# A minibinder against an actinomycete PAS domain-containing protein

The starting design was an 87-residue minibinder that rested mainly through its second and fourth helices on a PAS domain-containing protein from Actinomycetes.

Target sequence: MGRFTSPHRTGTRQSISPWIDYAALFSATPSPCLVLDPDLVIVDVNQAYLRATGRTAEDLIGQHILAAFPDNPGDPNADGVQNLRASLHRVLASQKPDSMGLQKYDIPLAGSPGTFEERWWCPINTPVLAPDGRLSWIIHRVEDVTELVRSAVRSGPQTAAGRGCGRR

Starting binder: GAREELLEILLSFQENEGYFPIKDVLILLRVIRDMSLEEVLDILDEAKEKKLEKAREEGDEEREERVRYYFEKMKKDIKRLFEARNQ

Folding the sequences together gives this model.
Amino acid sequence: MGRFTSPHRTGTRQSISPWIDYAALFSATPSPCLVLDPDLVIVDVNQAYLRATGRTAEDLIGQHILAAFPDNPGDPNADGVQNLRASLHRVLASQKPDSMGLQKYDIPLAGSPGTFEERWWCPINTPVLAPDGRLSWIIHRVEDVTELVRSAVRSGPQTAAGRGCGRR
Amino acid sequence: GAREELLEILLSFQENEGYFPIKDVLILLRVIRDMSLEEVLDILDEAKEKKLEKAREEGDEEREERVRYYFEKMKKDIKRLFEARNQ
Repeated sequence: MGRFTSPHRTGTRQSISPWIDYAALFSATPSPCLVLDPDLVIVDVNQAYLRATGRTAEDLIGQHILAAFPDNPGDPNADGVQNLRASLHRVLASQKPDSMGLQKYDIPLAGSPGTFEERWWCPINTPVLAPDGRLSWIIHRVEDVTELVRSAVRSGPQTAAGRGCGRR
Repeated sequence: GAREELLEILLSFQENEGYFPIKDVLILLRVIRDMSLEEVLDILDEAKEKKLEKAREEGDEEREERVRYYFEKMKKDIKRLFEARNQ
């Protein structure tokens, strides 16, 4: 970005390409995203991600992502850190996107130290390559599917008999 | 029916690209809603074995490891979901 946000550029041969403020696009995007450097340190985060996790940019930027999002100590089967680590390292090694599929990853409840809130996510980790082919960034995108999971869990198997009134 | 739909979703999973569209997650959650845990686990095992067979035929050891990893993770998550249903 130049000193101004104007479309002025070096080299007057440029065609009528619109001037795009990518920082504004990232910030306005409704999909929760953050950006990692190759050491897995959080370097940027959009508003959707902050809303989804209840965190602030001041709290997250500069932290290693695994330190920023520890496992829920109240869940002896918690595997969010393990699976996120594995996914990110596959991206670093392969330089290809990696979906974590459906992932339980509880987050701290604001105002209640040590208390975690159940969350289910669909995370995708996507490399951003420099022109020379080296990995410059990883985009960590999540979607909170907790209410969808809870809705599916509430609907156990049913027989057709005796439940006809529920079948509009 | 639901068994075939679940198996199709699981067989379409692109473990070597690490991609699982959220659309397929939503369909999976809807389809298992009306199934028992035993039925879902049986279908997971069937899909896993089919993908392992394909990976072995291609000599793709990395894909074999990814298939084992993702299906073990899915089984763990499915068991968690059904445990919550019984509460």

Helix 2 made the hydrophobic contacts, setting I22, V25, L26 and L29 against the target's C122, V145, L148, V149 and A152. Helix 4 was more polar: Y69 and K73 hydrogen-bonded around the target's N83 and Q103, while K76 and R80 paired with its D79. All structures and binding effects here were predicted by computation, not measured in the laboratory. Each variant was compared with the parent sequence, the best design at that point, and its swaps were kept only where stated.

## The two contact helices

L29M+D34E decreased predicted affinity. The binder's methionine retained leucine's contacts with the target's V149 and A152 and added L148, while position 34 stayed clear of the interface. The contacts did not explain the loss.

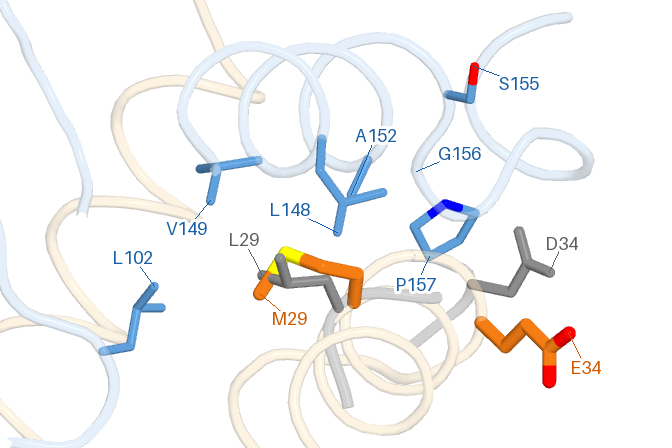
L29M and D34E near the target's L148, V149 and A152, with old side chains gray, new ones orange and target residues blue, as in all close-ups. Only one of the repeated predictions is pictured each time, with dashes for its possible hydrogen bonds; a bond that most other predictions lack is treated as absent in the text.

Predicted affinity also decreased with D77G+A84M. The new methionine spread across the target's E118, W120, V149 and V153, but glycine gave up most of the aspartate's contact with W120. The binder's Y69 and K73 each lost a hydrogen bond, and glycine may also have loosened helix 4.

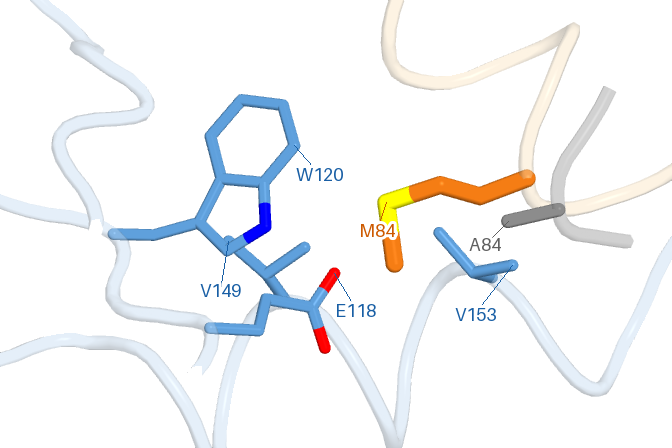
A84M with the target's E118, W120, V149 and V153.

M35F+Y69E caused a large decrease in predicted affinity, and the binder could no longer be placed reliably. Its M35 had been outside the interface, whereas Y69 had hydrogen-bonded to the target's N83 and leaned on R90. Losing that ring seemed the likelier cause, though neither swap was tested alone.

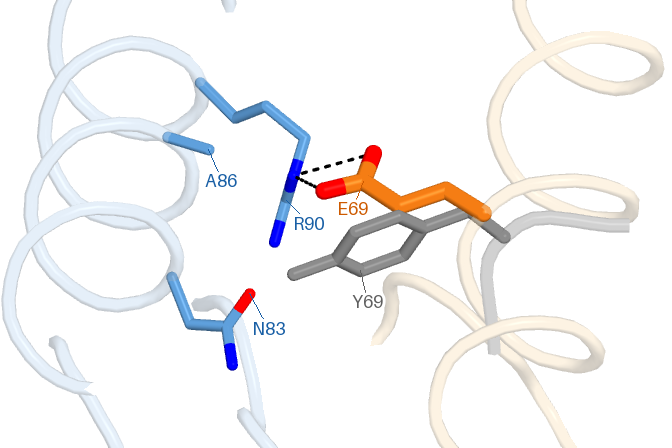
Y69E with the target's N83, A86 and R90.

With V25A+K76R, predicted affinity decreased. Alanine lost the valine's contact with the target's C122 and only grazed L102. Arginine preserved the salt bridge to the target's D79 but not lysine's hydrogen bond to the N77 backbone, so keeping the charge did not keep the fit.

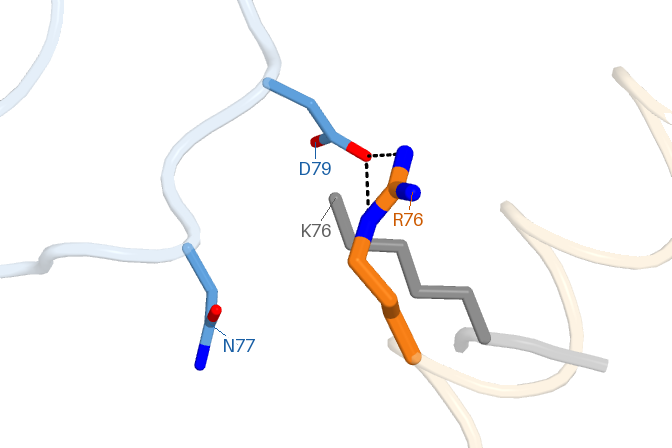
K76R with the target's N77 and D79.

S36Y+K76N likewise decreased predicted affinity. The tyrosine found a new contact with the target's P157, but the short, neutral asparagine let go of N77 and D79. The binder's R80 also lost its salt bridge to the target's D75, suggesting a general weakening along this acidic loop.

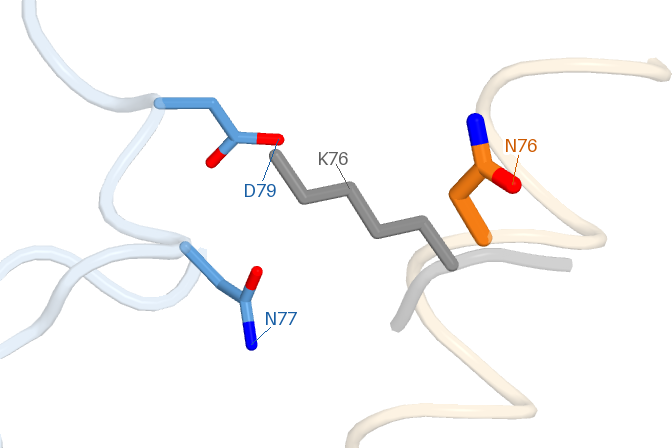
K76N with the target's N77 and D79.

## Helix 4 and the nearby loop

L26A+Y70D increased predicted affinity and became the parent sequence. Alanine still touched the target's L148, and aspartate made no lasting contact where tyrosine had brushed the target's S99. Neither large side chain appeared necessary, but the contacts gave no clear reason for the gain.

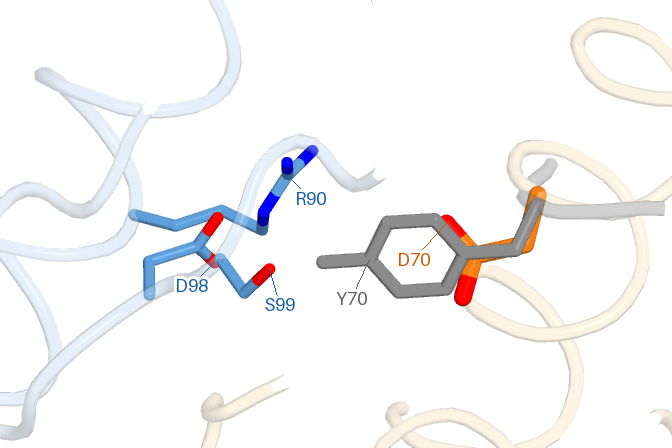
Y70D with the target's R90, D98 and S99.

Predicted affinity decreased for Y69F+R80A. Phenylalanine lay against the target's N83 and A86 but lacked the hydroxyl that had bonded to N83. Alanine surrendered everything arginine had held on the target: salt bridges to D75 and D79, a bond to the N77 backbone, and packing against K104 and W120. That was probably the greater cost.

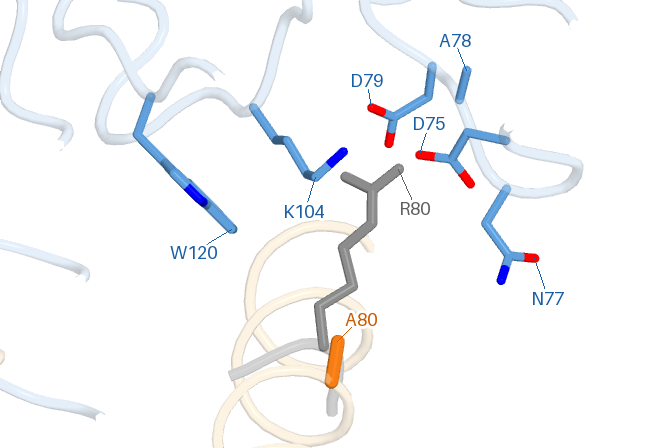
R80A with the target's D75, N77, D79, K104 and W120.

G18H+F82Q brought a decrease in predicted affinity. The binder's G18 had formed a main-chain hydrogen bond with the target's S99, which histidine traded for a glancing contact with I124. The loop may have needed glycine's flexibility, although position 82, which made no steady contact with the target, could have affected the fold.

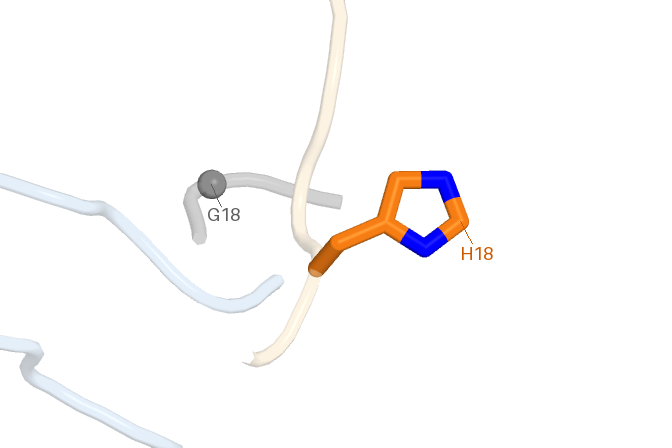
G18H, with the old binder laid onto the new pose and no target residue close enough to draw.

R66S+K73H decreased predicted affinity sharply and left the binding position uncertain. The binder's R66 had paired with the target's D98 and bonded to the S99 backbone, while K73 had bonded to Q103 and the backbone of M100 and L102. Serine could not replace that salt bridge, and histidine may have fitted the lysine site poorly.

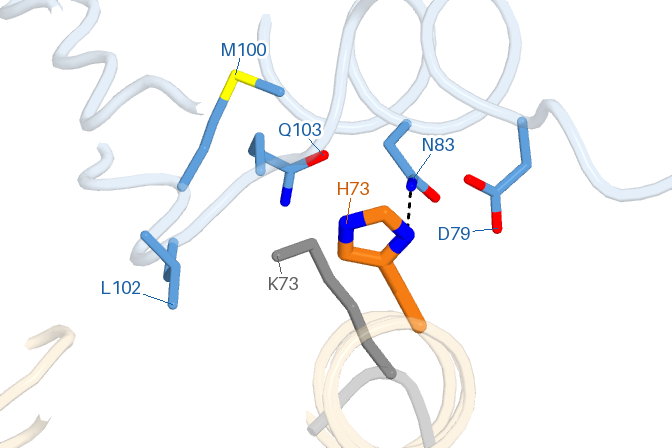
K73H with the target's D79, N83, M100, L102 and Q103.

R66M+K73F also produced a large decrease in predicted affinity, again without a dependable model of the complex. Both new side chains were nonpolar and could not reproduce those polar interactions. Either swap could have been responsible.

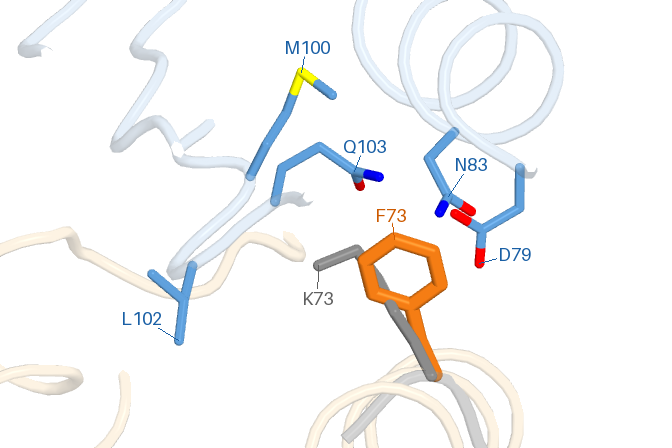
K73F near the target's N83, M100, L102 and Q103, with the variant laid onto the earlier design's pose.

## The target's K96–S99 loop and the hydrophobic patch

For N16P+R66K, predicted affinity increased, and both swaps were carried forward. Lysine kept the salt bridge to the target's D98 but dropped the bond to S99. Proline made no steady contact, yet the loop around it shifted: the binder's Q14 met the target's S99 and its E17 paired with the target's K96, while the binder's G18 lost its main-chain bond. Proline may have favored this arrangement.

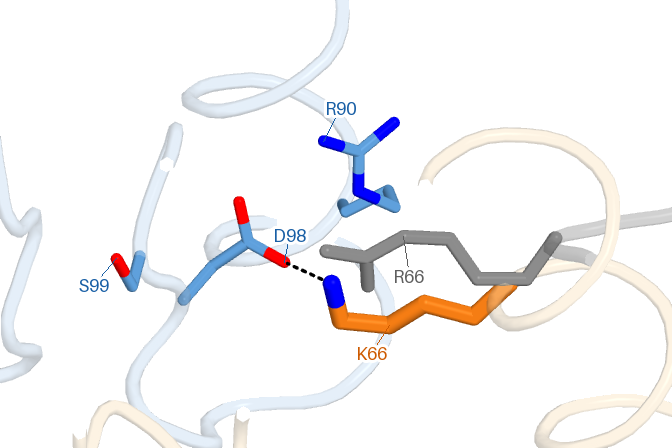
R66K with the target's R90, D98 and S99.

Q14V+R33T decreased predicted affinity. Valine lost glutamine's hydrogen bond to the target's S99 backbone, and the binder's E17 parted from the target's K96. Threonine bonded to the backbone of the target's A152 in place of arginine's contacts with S155 and G156, apparently too little compensation.

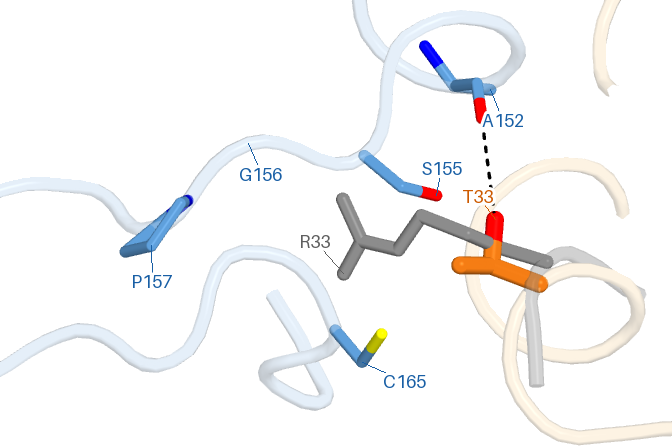
R33T with the target's A152, S155, G156 and P157.

A decrease in predicted affinity followed E17Y+A84Y. At binder position 17, a salt bridge to the target's K96 gave way to a faint contact with P97. At 84, alanine had sat against the target's V153, whereas tyrosine only skimmed it and its surroundings. Neither ring found a close fit.

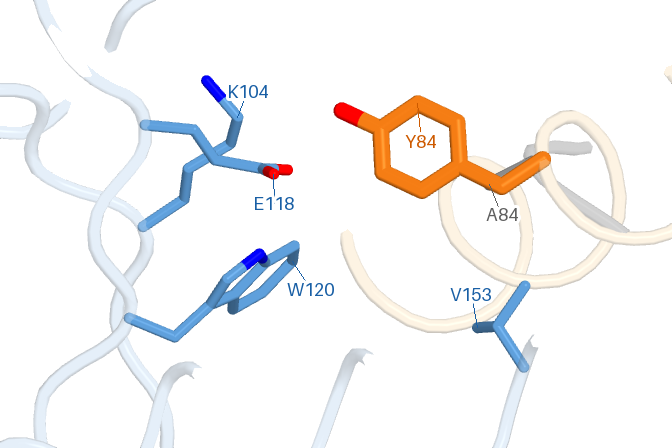
A84Y with the target's K104, E118, W120 and V153.

L29Y+A84N decreased predicted affinity by a wide margin. Tyrosine reached the target's L102 and A152 but left L148, and asparagine lost V153. The binder's F13, Q14 and E17 lost contacts too, suggesting that the disturbance spread well beyond the hydrophobic patch.

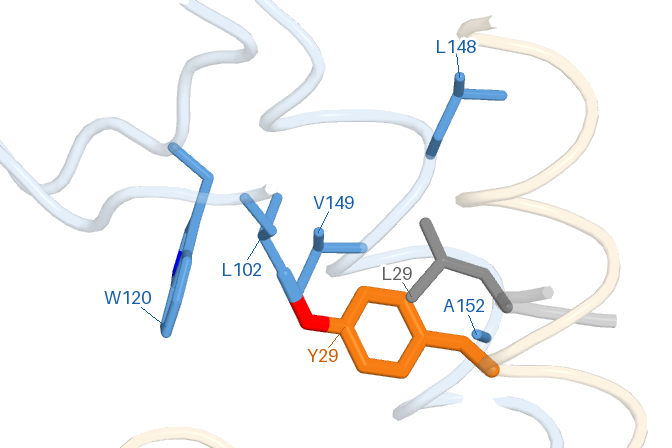
L29Y with the target's L102, L148, V149 and A152.

## The target's N83 and strand surface

P21G+K73N increased predicted affinity, giving a new parent sequence. Asparagine kept the bonds to the target's Q103 and L102 backbone and exchanged the M100 bond for one to N83, so this site evidently did not require a positive charge. Glycine scarcely reached the target, but may have freed the binder's Y19, which now settled against the target's C122 and I124.

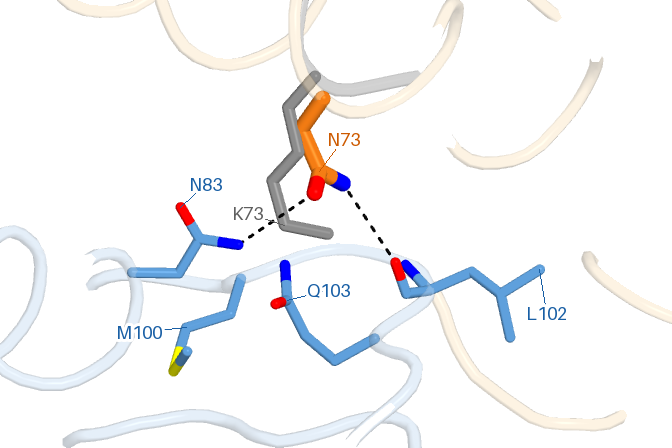
K73N with the target's N83, M100, L102 and Q103.

Predicted affinity decreased steeply with E17I+A26P. Isoleucine gained a main-chain bond to the target's S99 and proline still touched L148, but the binder's Y19 lost its hold on the target's C122 and I124. Proline, which lacks a backbone amide hydrogen, may also have distorted helix 2.

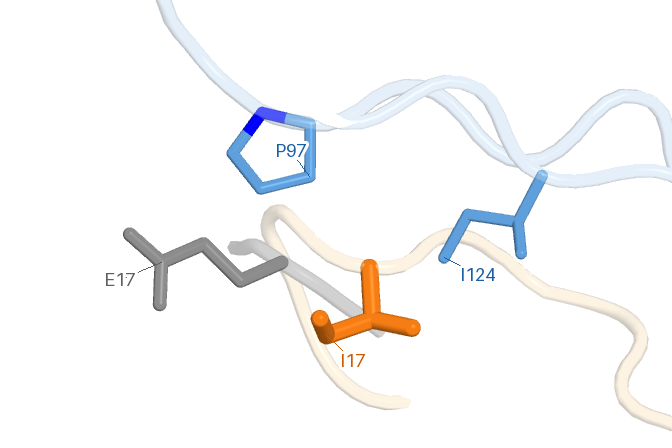
E17I with the target's P97 and I124.

Y19G+D77V left predicted affinity essentially unchanged, so the parent sequence stood. Glycine removed tyrosine's extensive contacts with the target's C122, I124, R141 and E143, and valine kept L102 but lost W120. The binder's K76 and R80 both released the target's D79, while R80 picked up D75 and Q14 bonded to the target's S99. These gains may have offset the losses, but the contacts did not fully explain the tie.

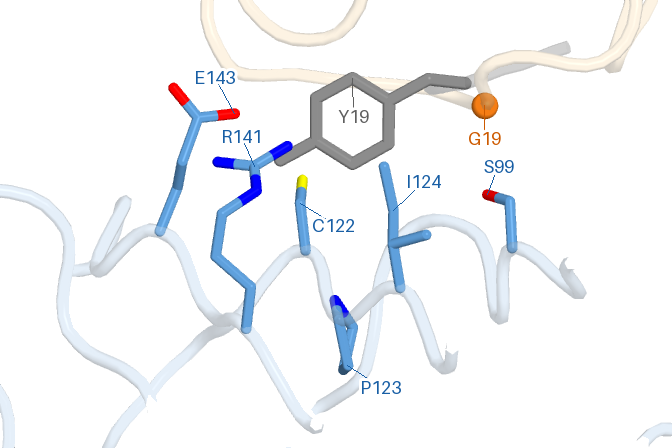
Y19G with the target's S99, C122, I124, R141 and E143.

## The whole interface

The best design carried N16P+P21G+L26A+R66K+Y70D+K73N. Its predicted affinity was far higher than that of the starting design, and its interface was modelled with confidence.

Final binder: GAREELLEILLSFQEPEGYFGIKDVAILLRVIRDMSLEEVLDILDEAKEKKLEKAREEGDEEREEKVRYDFENMKKDIKRLFEARNQ

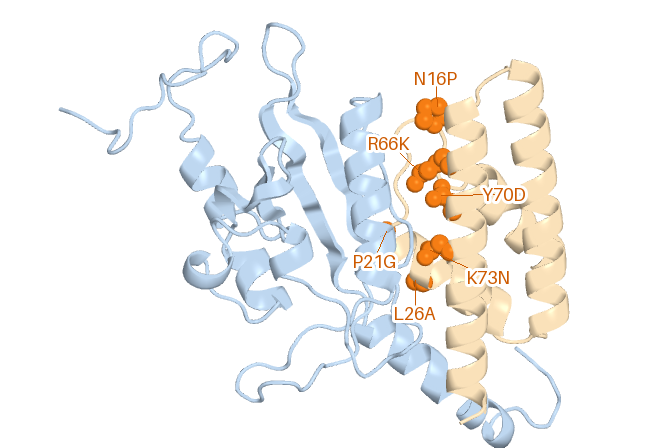
The final complex, with the target pale blue, the binder pale orange and side chains that differ from the start as orange spheres.

Because swaps came in pairs, preferences at single positions remained inferences. The predictions favored a polar face on the binder's helix 4: lysine at 66 for the target's D98, tyrosine at 69 and asparagine at 73 for its N83 and Q103, and lysine at 76 and arginine at 80 for its D79 loop. Along the target's V145–V153 stretch, they favored modest aliphatic side chains, namely the binder's I22, V25, A26, L29 and A84. The binder's loop did well with proline at 16 and glycine at 21, although its well-connected Y19 was not clearly essential.

The predictions disfavored variants that removed the positive charge at binder positions 66, 76 or 80, or put glutamate at 69, a ring at 73, proline at 26, or anything larger at 29 or 84. Overall, they favored well-placed polar partners beside a compact hydrophobic patch over added bulk.